# Designing a minibinder against plasmid maintenance system killer protein

The target is plasmid maintenance system killer protein.

Target sequence: MIQSFLDQATADLFAGKRTKANRHAVALWSVARRKLSALDAAVILGDLRSPPGNQLEPLKGDRKGQHSIRVNDQYRLCFVWTAEGPARVEFTDYHR

Starting binder sequence: MREELEEELKELENEFERKYSTVRALVEKSSKEEARRIRRRYHAVRVALERLLEFVEEELKKQ

In silico complex, binder last:
């Protein structure tokens, strides 16, 4: 289960709290919440390889030690996978 | 007909997501072993649903 969030905006999104920061993209918001639920339910990191549209990948450079799953072409959920589950979960605009 | 099917599939996916709060509450009340089994089953159902939606979308392209 999710152990921590990197920022309050991601935590609010998972909790279903509507804020000015997260109102602008209803369709994006619902997809992001579904991906957060999948992340919260995952027992092992490999669970996140399915479905393949998640595009689970390890991150490099400044985010080495993190992984991400895809929300759309512009946004990802980034996280550190720990023994207890994903931590420092962040919904962010990530471009390689 | 194609648009109606796509809308119904979106509603099915949204309903599945709305049920996650219930699943999470059950996980929190359960032993560690039961919680893992529930989460594994939730994951399996989620994967199956997404595969079904992919299959239906591919079939609709043939029409």
């Amino acid at each position: 289960m999710i152990q921590s969030f990197l920022d309050q905006a991601t935590a609010d999104l998972f909790a279903g709290k509507r804020t000015k920061a997260n109102r602008h993209a209803v369709a994006l918001w619902s997809v992001a919440r579904r991906k957060l639920s999948a992340l919260d339910a995952a027992v092992i990191l490999g669970d996140l390889r399915s479905p393949p549209g998640n595009q689970l990948e390890p991150l490099k450079g400044d985010r080495k030690g993190q992984h991400s799953i895809r929300v759309n072409d512009q946004y990802r959920l980034c996280f550190v996978w720990t023994a207890e589950g994903p931590a420092r979960v962040e919904f962010t605009d990530y471009h390689r | 007909m194609r648009e109606e099917l796509e809308e119904e599939l979106k509603e099915l996916e949204n309903e599945f997501e709305r049920k996650y709060s219930t699943v999470r509450a059950l996980v929190e009340k359960s032993s560690k072993e039961e919680a893992r089994r529930i989460r594994r089953r939730y994951h399996a159902v989620r994967v199956a649903l997404e595969r079904l939606l992919e299959f239906v979308e591919e079939e609709l392209k043939k029409q």

All structures and binding changes described here are computed predictions rather than measurements.

## The binder's two helices

The first candidate changes binder glutamate 13 to asparagine in helix 1 and tyrosine 42 to phenylalanine in helix 2. Neither has assignable contacts, because the starting design cannot be placed reliably on the target. In this binder, the substitutions are predicted to reduce binding. The placement stays uncertain and offers no explanation. The starting design remains the template, the best design so far, on which the next candidate is built.

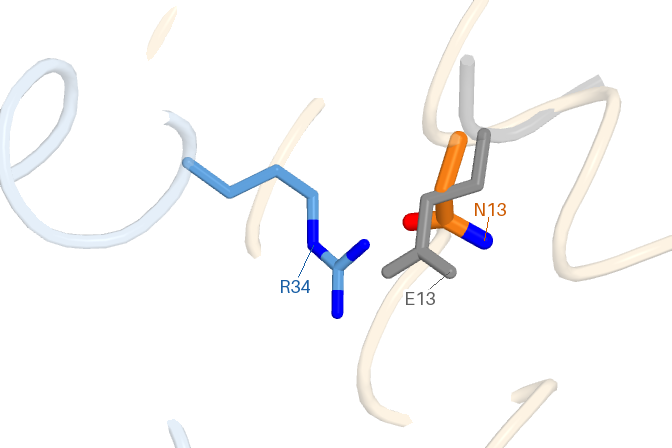
Binder glutamate 13 to asparagine near target Arg34, with the old side chain gray, the new one orange and the target blue. Each close-up shows one of several predicted models, with close polar atoms joined by dashes; the text counts only contacts that most of the models share.

The next candidate changes glutamate 7 to arginine in helix 1, and arginine 46 to glutamate, arginine 51 to methionine and leucine 52 to alanine in helix 2. The old contacts are again unknown. Predicted affinity is improved, and this candidate becomes the template. Binder Glu46 lies against target Arg34 and Ala38, forming a salt bridge with the arginine, while the other new residues make no lasting contact. Removing positive charge near a basic target helix may help, but no substitution is tested alone.

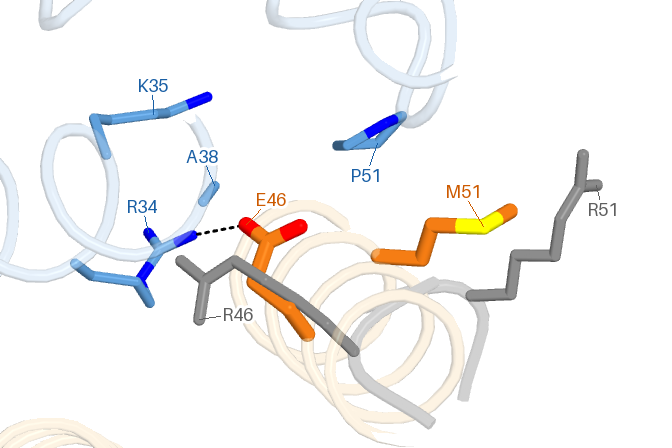
Binder arginine 46 to glutamate and arginine 51 to methionine, with target Arg34, Lys35, Ala38 and Pro51.

Alanine 25 to serine, at a helix 1 position without steady contact, is now paired with glutamate 46 to arginine, which replaces the partner of target Arg34. The prediction is a decline in affinity from the template. Binder Arg46 still meets target Ala38, but the salt bridge disappears, and helix 1 trades contacts with target Ser30 and Arg33 for a hydrogen bond to target Ser37. The lost charge pair may matter in this setting.

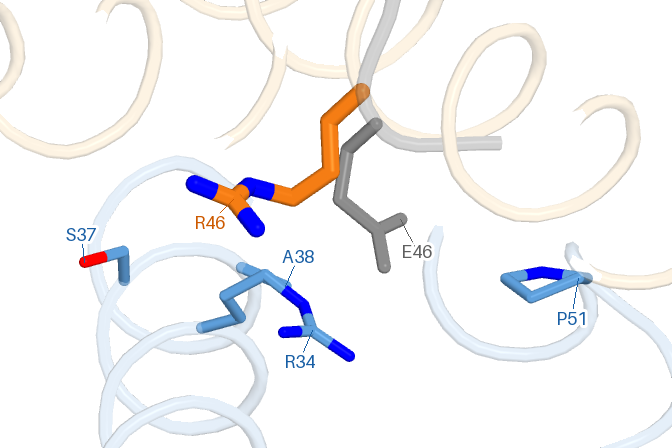
Binder glutamate 46 to arginine, with target Arg34, Ser37, Ala38 and Pro51.

Tyrosine 20 to glycine comes with arginine 40 to glutamate. In helix 1, binder Tyr20 rests against target Phe14, Ser37, Asp40 and Ala41 and hydrogen-bonds to the aspartate; in helix 2, Arg40 touches target Val43. As modelled, the pair probably impairs binding. Binder Glu40 still reaches the valine, but Gly20 loses the ring's contacts and the binder shifts. Glycine's poor support for a helix and the reversed charge could both contribute.

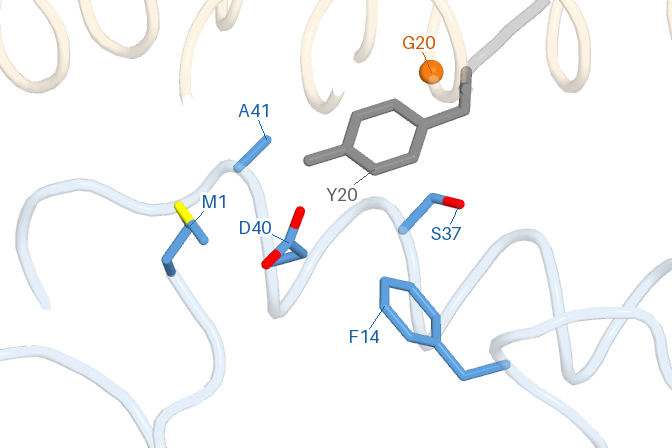
Binder tyrosine 20 to glycine, with target Phe14, Ser37, Asp40 and Ala41.

Farther along helix 2, glutamate 50 to phenylalanine accompanies leucine 53 to glutamate. Binder Glu50 forms salt bridges with target Arg34 and Lys35 and lies against target Pro51, while Leu53 only grazes that arginine. With these substitutions, the predicted hold on the target loosens greatly. The binder no longer docks convincingly, so the cause is unclear, although phenylalanine cannot supply the salt bridges.

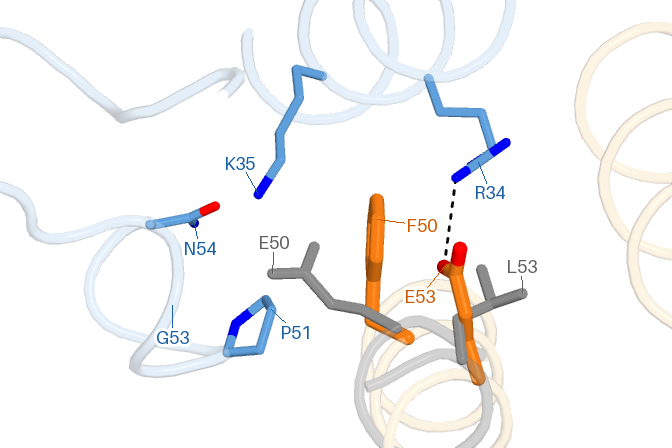
Binder glutamate 50 to phenylalanine and leucine 53 to glutamate, with target Arg34, Lys35 and Pro51.

Glutamate 8 to isoleucine and glutamate 28 to lysine alter helix 1 positions that have no consistent target contact. Should they be adopted, the target is expected to be held much more tightly, and so they enter the template. Neither new side chain engages the target. Elsewhere, binder Phe16, Met51 and Leu53 gain packing against target Ser37, Pro51 and Arg34, respectively, while some contacts with target Ser30 and Arg33 go. The benefit appears indirect, perhaps through the binder's overall charge or the arrangement of its helices.

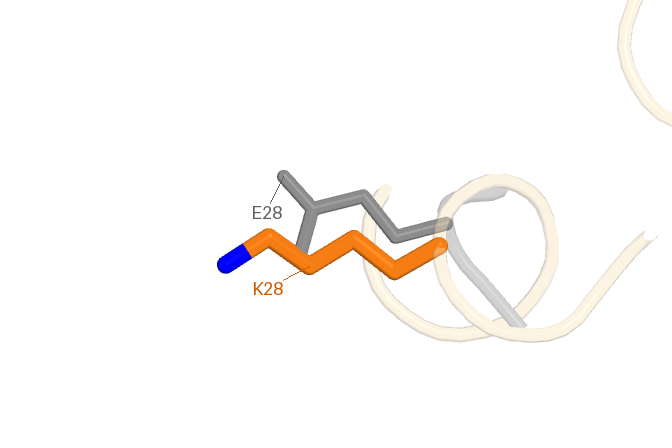
Binder glutamate 28 to lysine, with no target residue near enough to draw.

## The target helix from Ser30 to Ala41

The following candidate combines phenylalanine 16 to leucine, glutamate 46 to aspartate, glutamate 50 to asparagine and leucine 53 to valine. Binder Phe16 covers target Arg34 and Ser37, Glu46 meets target Ala38, Glu50 engages target Lys35 and Pro51, and Leu53 touches target Arg34. In this binder, the combination reduces predicted binding. Binder Leu16 misses the serine, Asp46 merely brushes target Ala41, and Asn50 loses the salt bridge, although Val53 keeps its contact. Each replacement is smaller, suggesting a loss of reach.

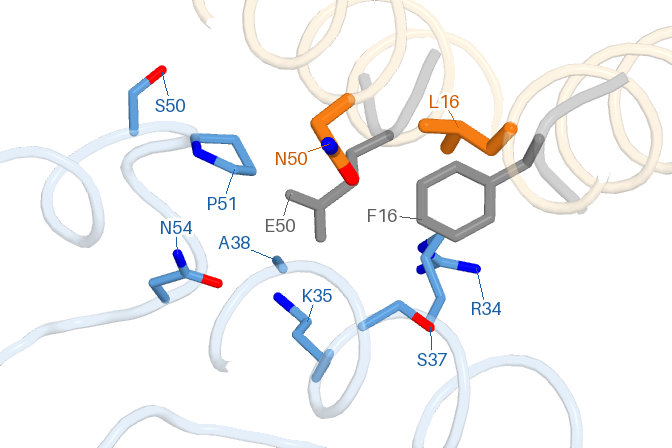
Binder glutamate 50 to asparagine and phenylalanine 16 to leucine, with target Arg34, Lys35, Ser37 and Pro51.

Next come glutamate 13 to glutamine, tyrosine 20 to histidine, arginine 24 to lysine and arginine 40 to glutamine. Binder Glu13 hydrogen-bonds to target Ser30, Tyr20 and Arg24 share target Asp40, and binder Arg40 now forms a salt bridge with target Asp47 besides touching target Val43. Computed affinity for this set is severely compromised. The helix 1 replacements preserve their polar contacts, but binder Gln40 loses both partners and Tyr42 leaves target Ala41. Binder position 40 is a plausible cause, though not an isolated one.

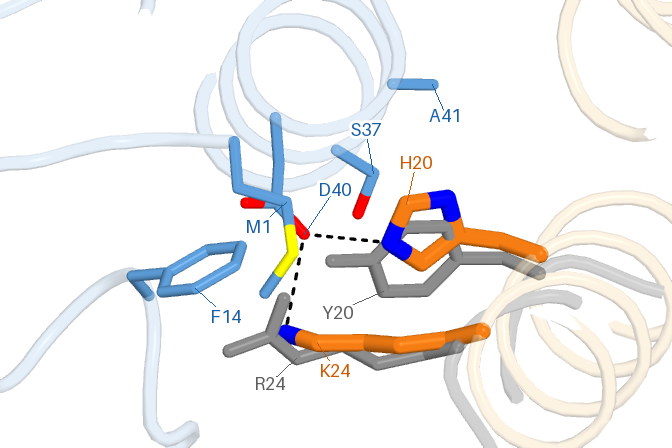
Binder tyrosine 20 to histidine and arginine 24 to lysine, with target Phe14, Ser37, Asp40 and Ala41.

## Target Val43, Asp47 and the surrounding surface

Arginine 36 to valine and arginine 40 to isoleucine replace binder residues that both lean on target Val43, the latter also pairing with target Asp47. The computed result is a steep decline in affinity from the template. Binder Val36 keeps its contact, whereas Ile40 makes none that lasts. A short hydrophobic side chain apparently cannot replace arginine's combination of a long nonpolar stem and a charged tip here.

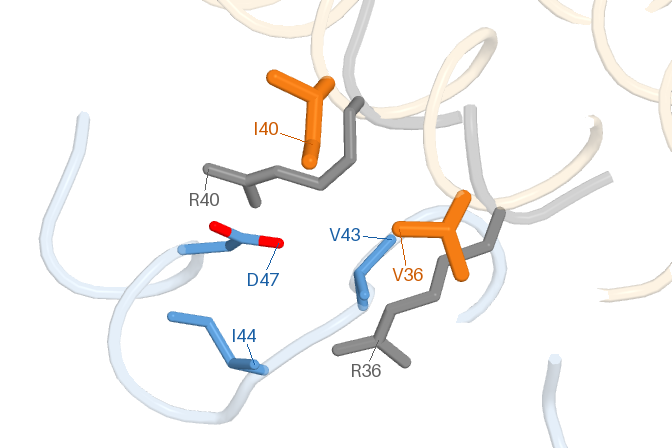
Binder arginine 40 to isoleucine and arginine 36 to valine, with target Val43, Ile44 and Asp47.

Tyrosine 20 to histidine returns, this time with methionine 51 to arginine. The tyrosine sits against target Phe14, Ser37 and Asp40, and the methionine against target Pro51. By the prediction, these substitutions probably impair binding severely. Binder His20 keeps the same partners and adds a hydrogen bond to the backbone of target Ser37, but Arg51 only skims target Pro51 and Pro52. Binder Tyr42 and Val47 also lose their packing, which may outweigh the added bond.

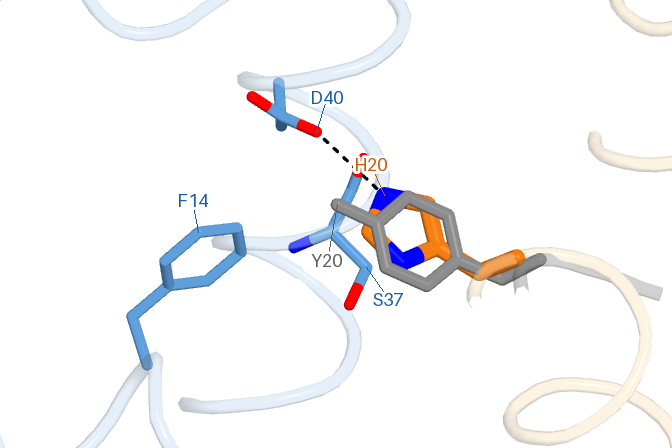
Binder tyrosine 20 to histidine, with target Phe14, Ser37 and Asp40.

Another candidate changes arginine 36 to valine, arginine 39 to isoleucine, histidine 43 to tryptophan and methionine 51 to isoleucine. Both arginines touch target Val43, and binder Arg39 also hydrogen-bonds to the backbone of target Ala41. Binder His43 meets target Asp47, and Met51 meets target Pro51. With this set, the modelled hold loosens sharply. No dependable placement remains, so lost polar contacts and crowding by tryptophan are only possible explanations.

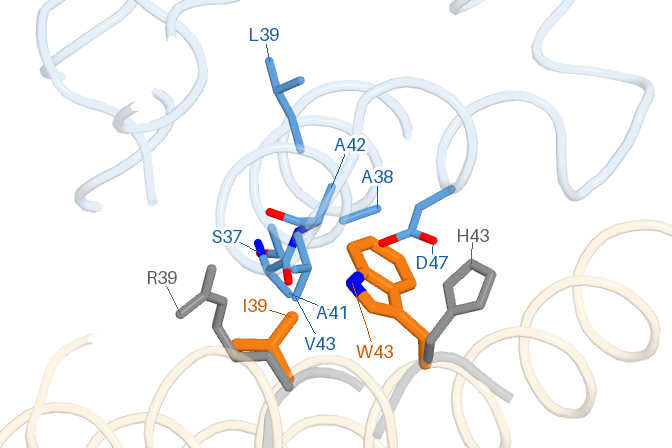
Binder arginine 39 to isoleucine and histidine 43 to tryptophan, laid onto the template's pose, with target Ala41, Ala42, Val43 and Asp47.

Arginine 36 to lysine and glutamate 46 to arginine alter the binder's contacts with target Val43 and Ala38, respectively. Should they be adopted, the target is predicted to be held far more weakly. Both new residues keep those partners, but binder Glu50 loses its salt bridge to target Lys35 and Met51 leaves target Pro51. The cost may therefore arise farther along helix 2.

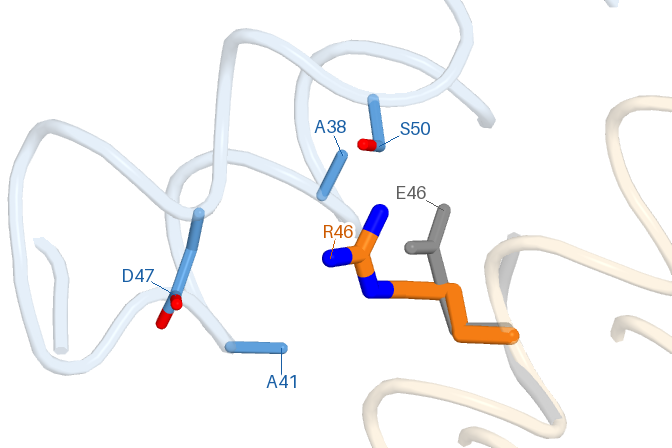
Binder glutamate 46 to arginine, with target Ala38, Ala41, Asp47 and Ser50.

Leucine 9 to lysine is tried with arginine 40 to glutamine, histidine 43 to lysine and leucine 53 to methionine. Binder Leu9 has no regular target partner, Arg40 and His43 both meet target Asp47, and Leu53 rests on target Arg34. In this binder, the substitutions greatly reduce expected binding. The complex becomes too uncertain to read contacts from, although the result fits the earlier declines when binder Arg40 is replaced.

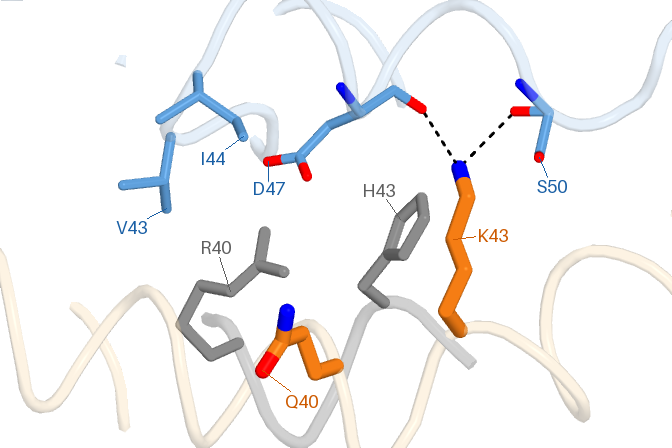
Binder histidine 43 to lysine and arginine 40 to glutamine, with target Val43, Ile44, Asp47 and Ser50.

## Target Asp40 and the stretch leading to Pro51

Tyrosine 20 to aspartate is combined with glutamate 50 to methionine. The tyrosine contacts target Phe14, Ser37 and Asp40, and the glutamate contacts target Lys35 and Pro51. Predicted affinity is essentially unaltered, and the template stays. Binder Asp20 hardly reaches target Ser37, while Met50 lies along target Lys35, Ala38 and Pro51. New packing may offset the lost ring and salt bridge; in any case, neither original residue appears indispensable.

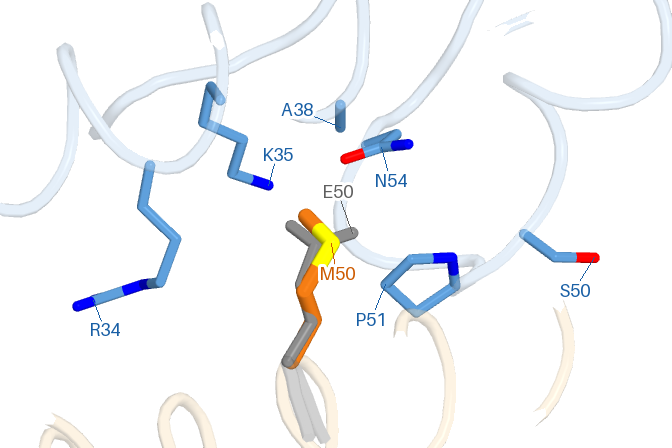
Binder glutamate 50 to methionine, with target Arg34, Lys35, Ala38 and Pro51.

Tyrosine 20 to phenylalanine and arginine 40 to glutamine replace the binder's hydrogen-bond partner for target Asp40 and its salt-bridge partner for target Asp47. The forecast is a large decline in affinity from the template. No trustworthy binding arrangement emerges. Removing the hydroxyl and the charge together may leave both target aspartates poorly matched.

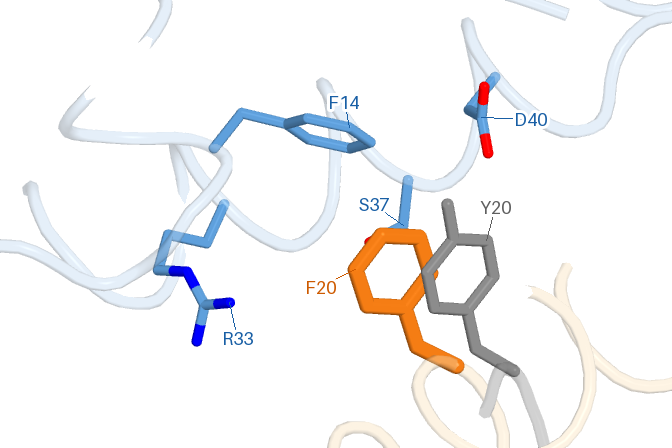
Binder tyrosine 20 to phenylalanine, with target Phe14, Arg33, Ser37 and Asp40.

Alanine 44 to proline now accompanies glutamate 46 to arginine. In helix 2, binder Ala44 has no steady target partner, and Glu46 touches target Ala38. As modelled, the pair probably improves binding, and it is carried into the template. Binder Arg46 keeps that contact and hydrogen-bonds to the backbone of target Asp47 and Ser50. Binder Glu50 regains a salt bridge with target Arg34, although Val47 and Met51 leave target Pro51. Because the same arginine substitution accompanies declines earlier, Pro44, itself without steady contact, may adjust the helix so that the arginine reaches the target backbone.

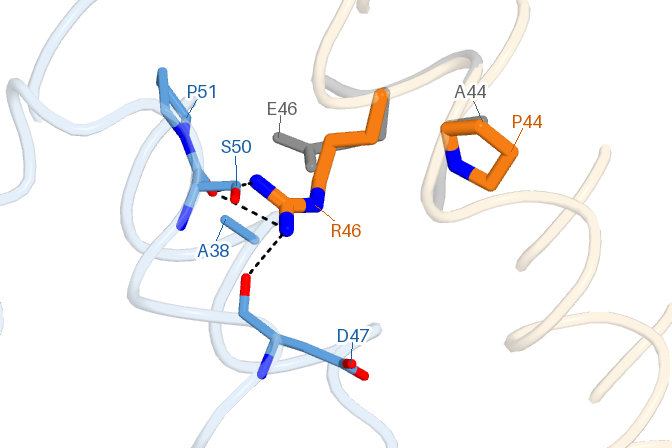
Binder glutamate 46 to arginine and alanine 44 to proline, with target Ala38, Asp47, Ser50 and Pro51.

The next set is glutamate 13 to serine, arginine 36 to tryptophan, arginine 39 to leucine and glutamate 54 to histidine. Binder Glu13 hydrogen-bonds to target Ser30, both arginines touch target Val43, Arg39 bonds to the backbone of target Ala42, and Glu54 engages target Lys35 and Pro51. With these substitutions, the predicted hold loosens. Binder Trp36 and Leu39 retain the packing without the backbone bond, Ser13 and His54 disengage, and Glu50 loses target Arg34. Packing alone seems not to replace these polar interactions.

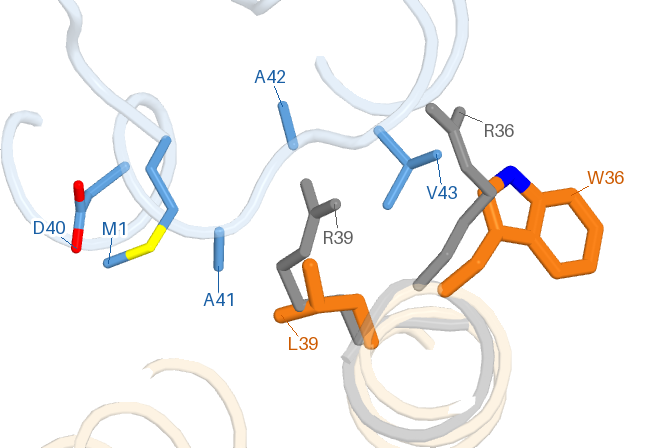
Binder arginine 39 to leucine and arginine 36 to tryptophan, with target Ala41, Ala42 and Val43.

Glutamate 11 to isoleucine comes with tyrosine 20 to phenylalanine, arginine 36 to lysine and leucine 53 to methionine. Binder Glu11 has no lasting contact, Tyr20 meets target Ser37 and Asp40, Arg36 meets target Val43, and Leu53 meets target Arg34. Should this set be adopted, the target is expected to be held much more weakly. Binder Phe20 and Met53 still pack, but the ring lacks its hydrogen bond, Lys36 only grazes the valine, and Arg46 loses its backbone bonds. Several modest chemical changes may add up.

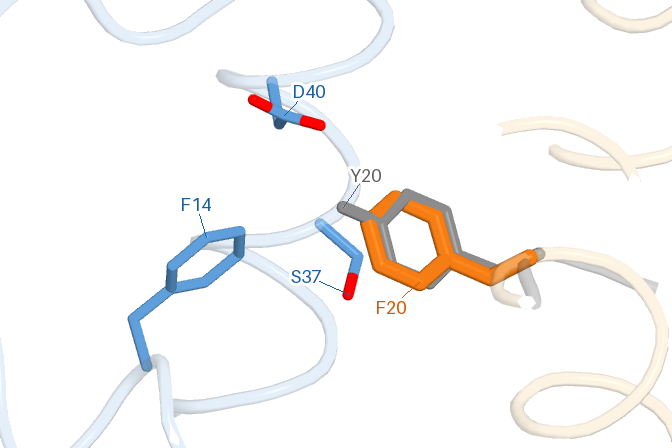
Binder tyrosine 20 to phenylalanine, with target Phe14, Ser37 and Asp40.

## The whole interface

The best design is the template containing Pro44, and it is predicted to bind far better than the start. It also carries Arg7, Ile8, Lys28, Met51 and Ala52, with position 46 restored to arginine.

Final binder sequence: MREELERILKELENEFERKYSTVRALVKKSSKEEARRIRRRYHPVRVALEMALEFVEEELKKQ

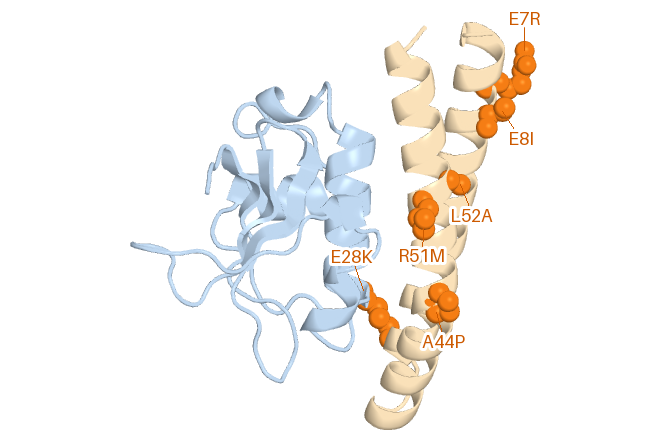
The final complex, with the target pale blue, the binder pale orange and the side chains that differ from the start as orange spheres.

The predictions favor a binder that matches the target's separate charged patches. On binder helix 1, Tyr20 and Arg24 offer a hydroxyl and a positive charge to target Asp40, while the Phe16 ring covers target Arg34 and Ser37. On helix 2, long arginines at positions 36, 39 and 40 surround target Val43, the last pairing with target Asp47. Acidic binder residues at 50, 54 and 57 face target Arg34 and Lys35, supported by nonpolar Leu53. Binder Arg46 bonds to the target backbone, but is favored over glutamate only in the candidate with Pro44.

The predictions disfavor every combination that replaces binder Arg36, Arg39, Arg40 or Leu53, even conservatively. Replacing Tyr20 or Glu50 is tolerated only in the pairing of Asp20 with Met50. Because all substitutions come in groups, these preferences remain inferences. None of the residues that finally differ from the start steadily touches the target, so the predictions favor keeping the contacting side chains and varying the positions that may govern how they are presented.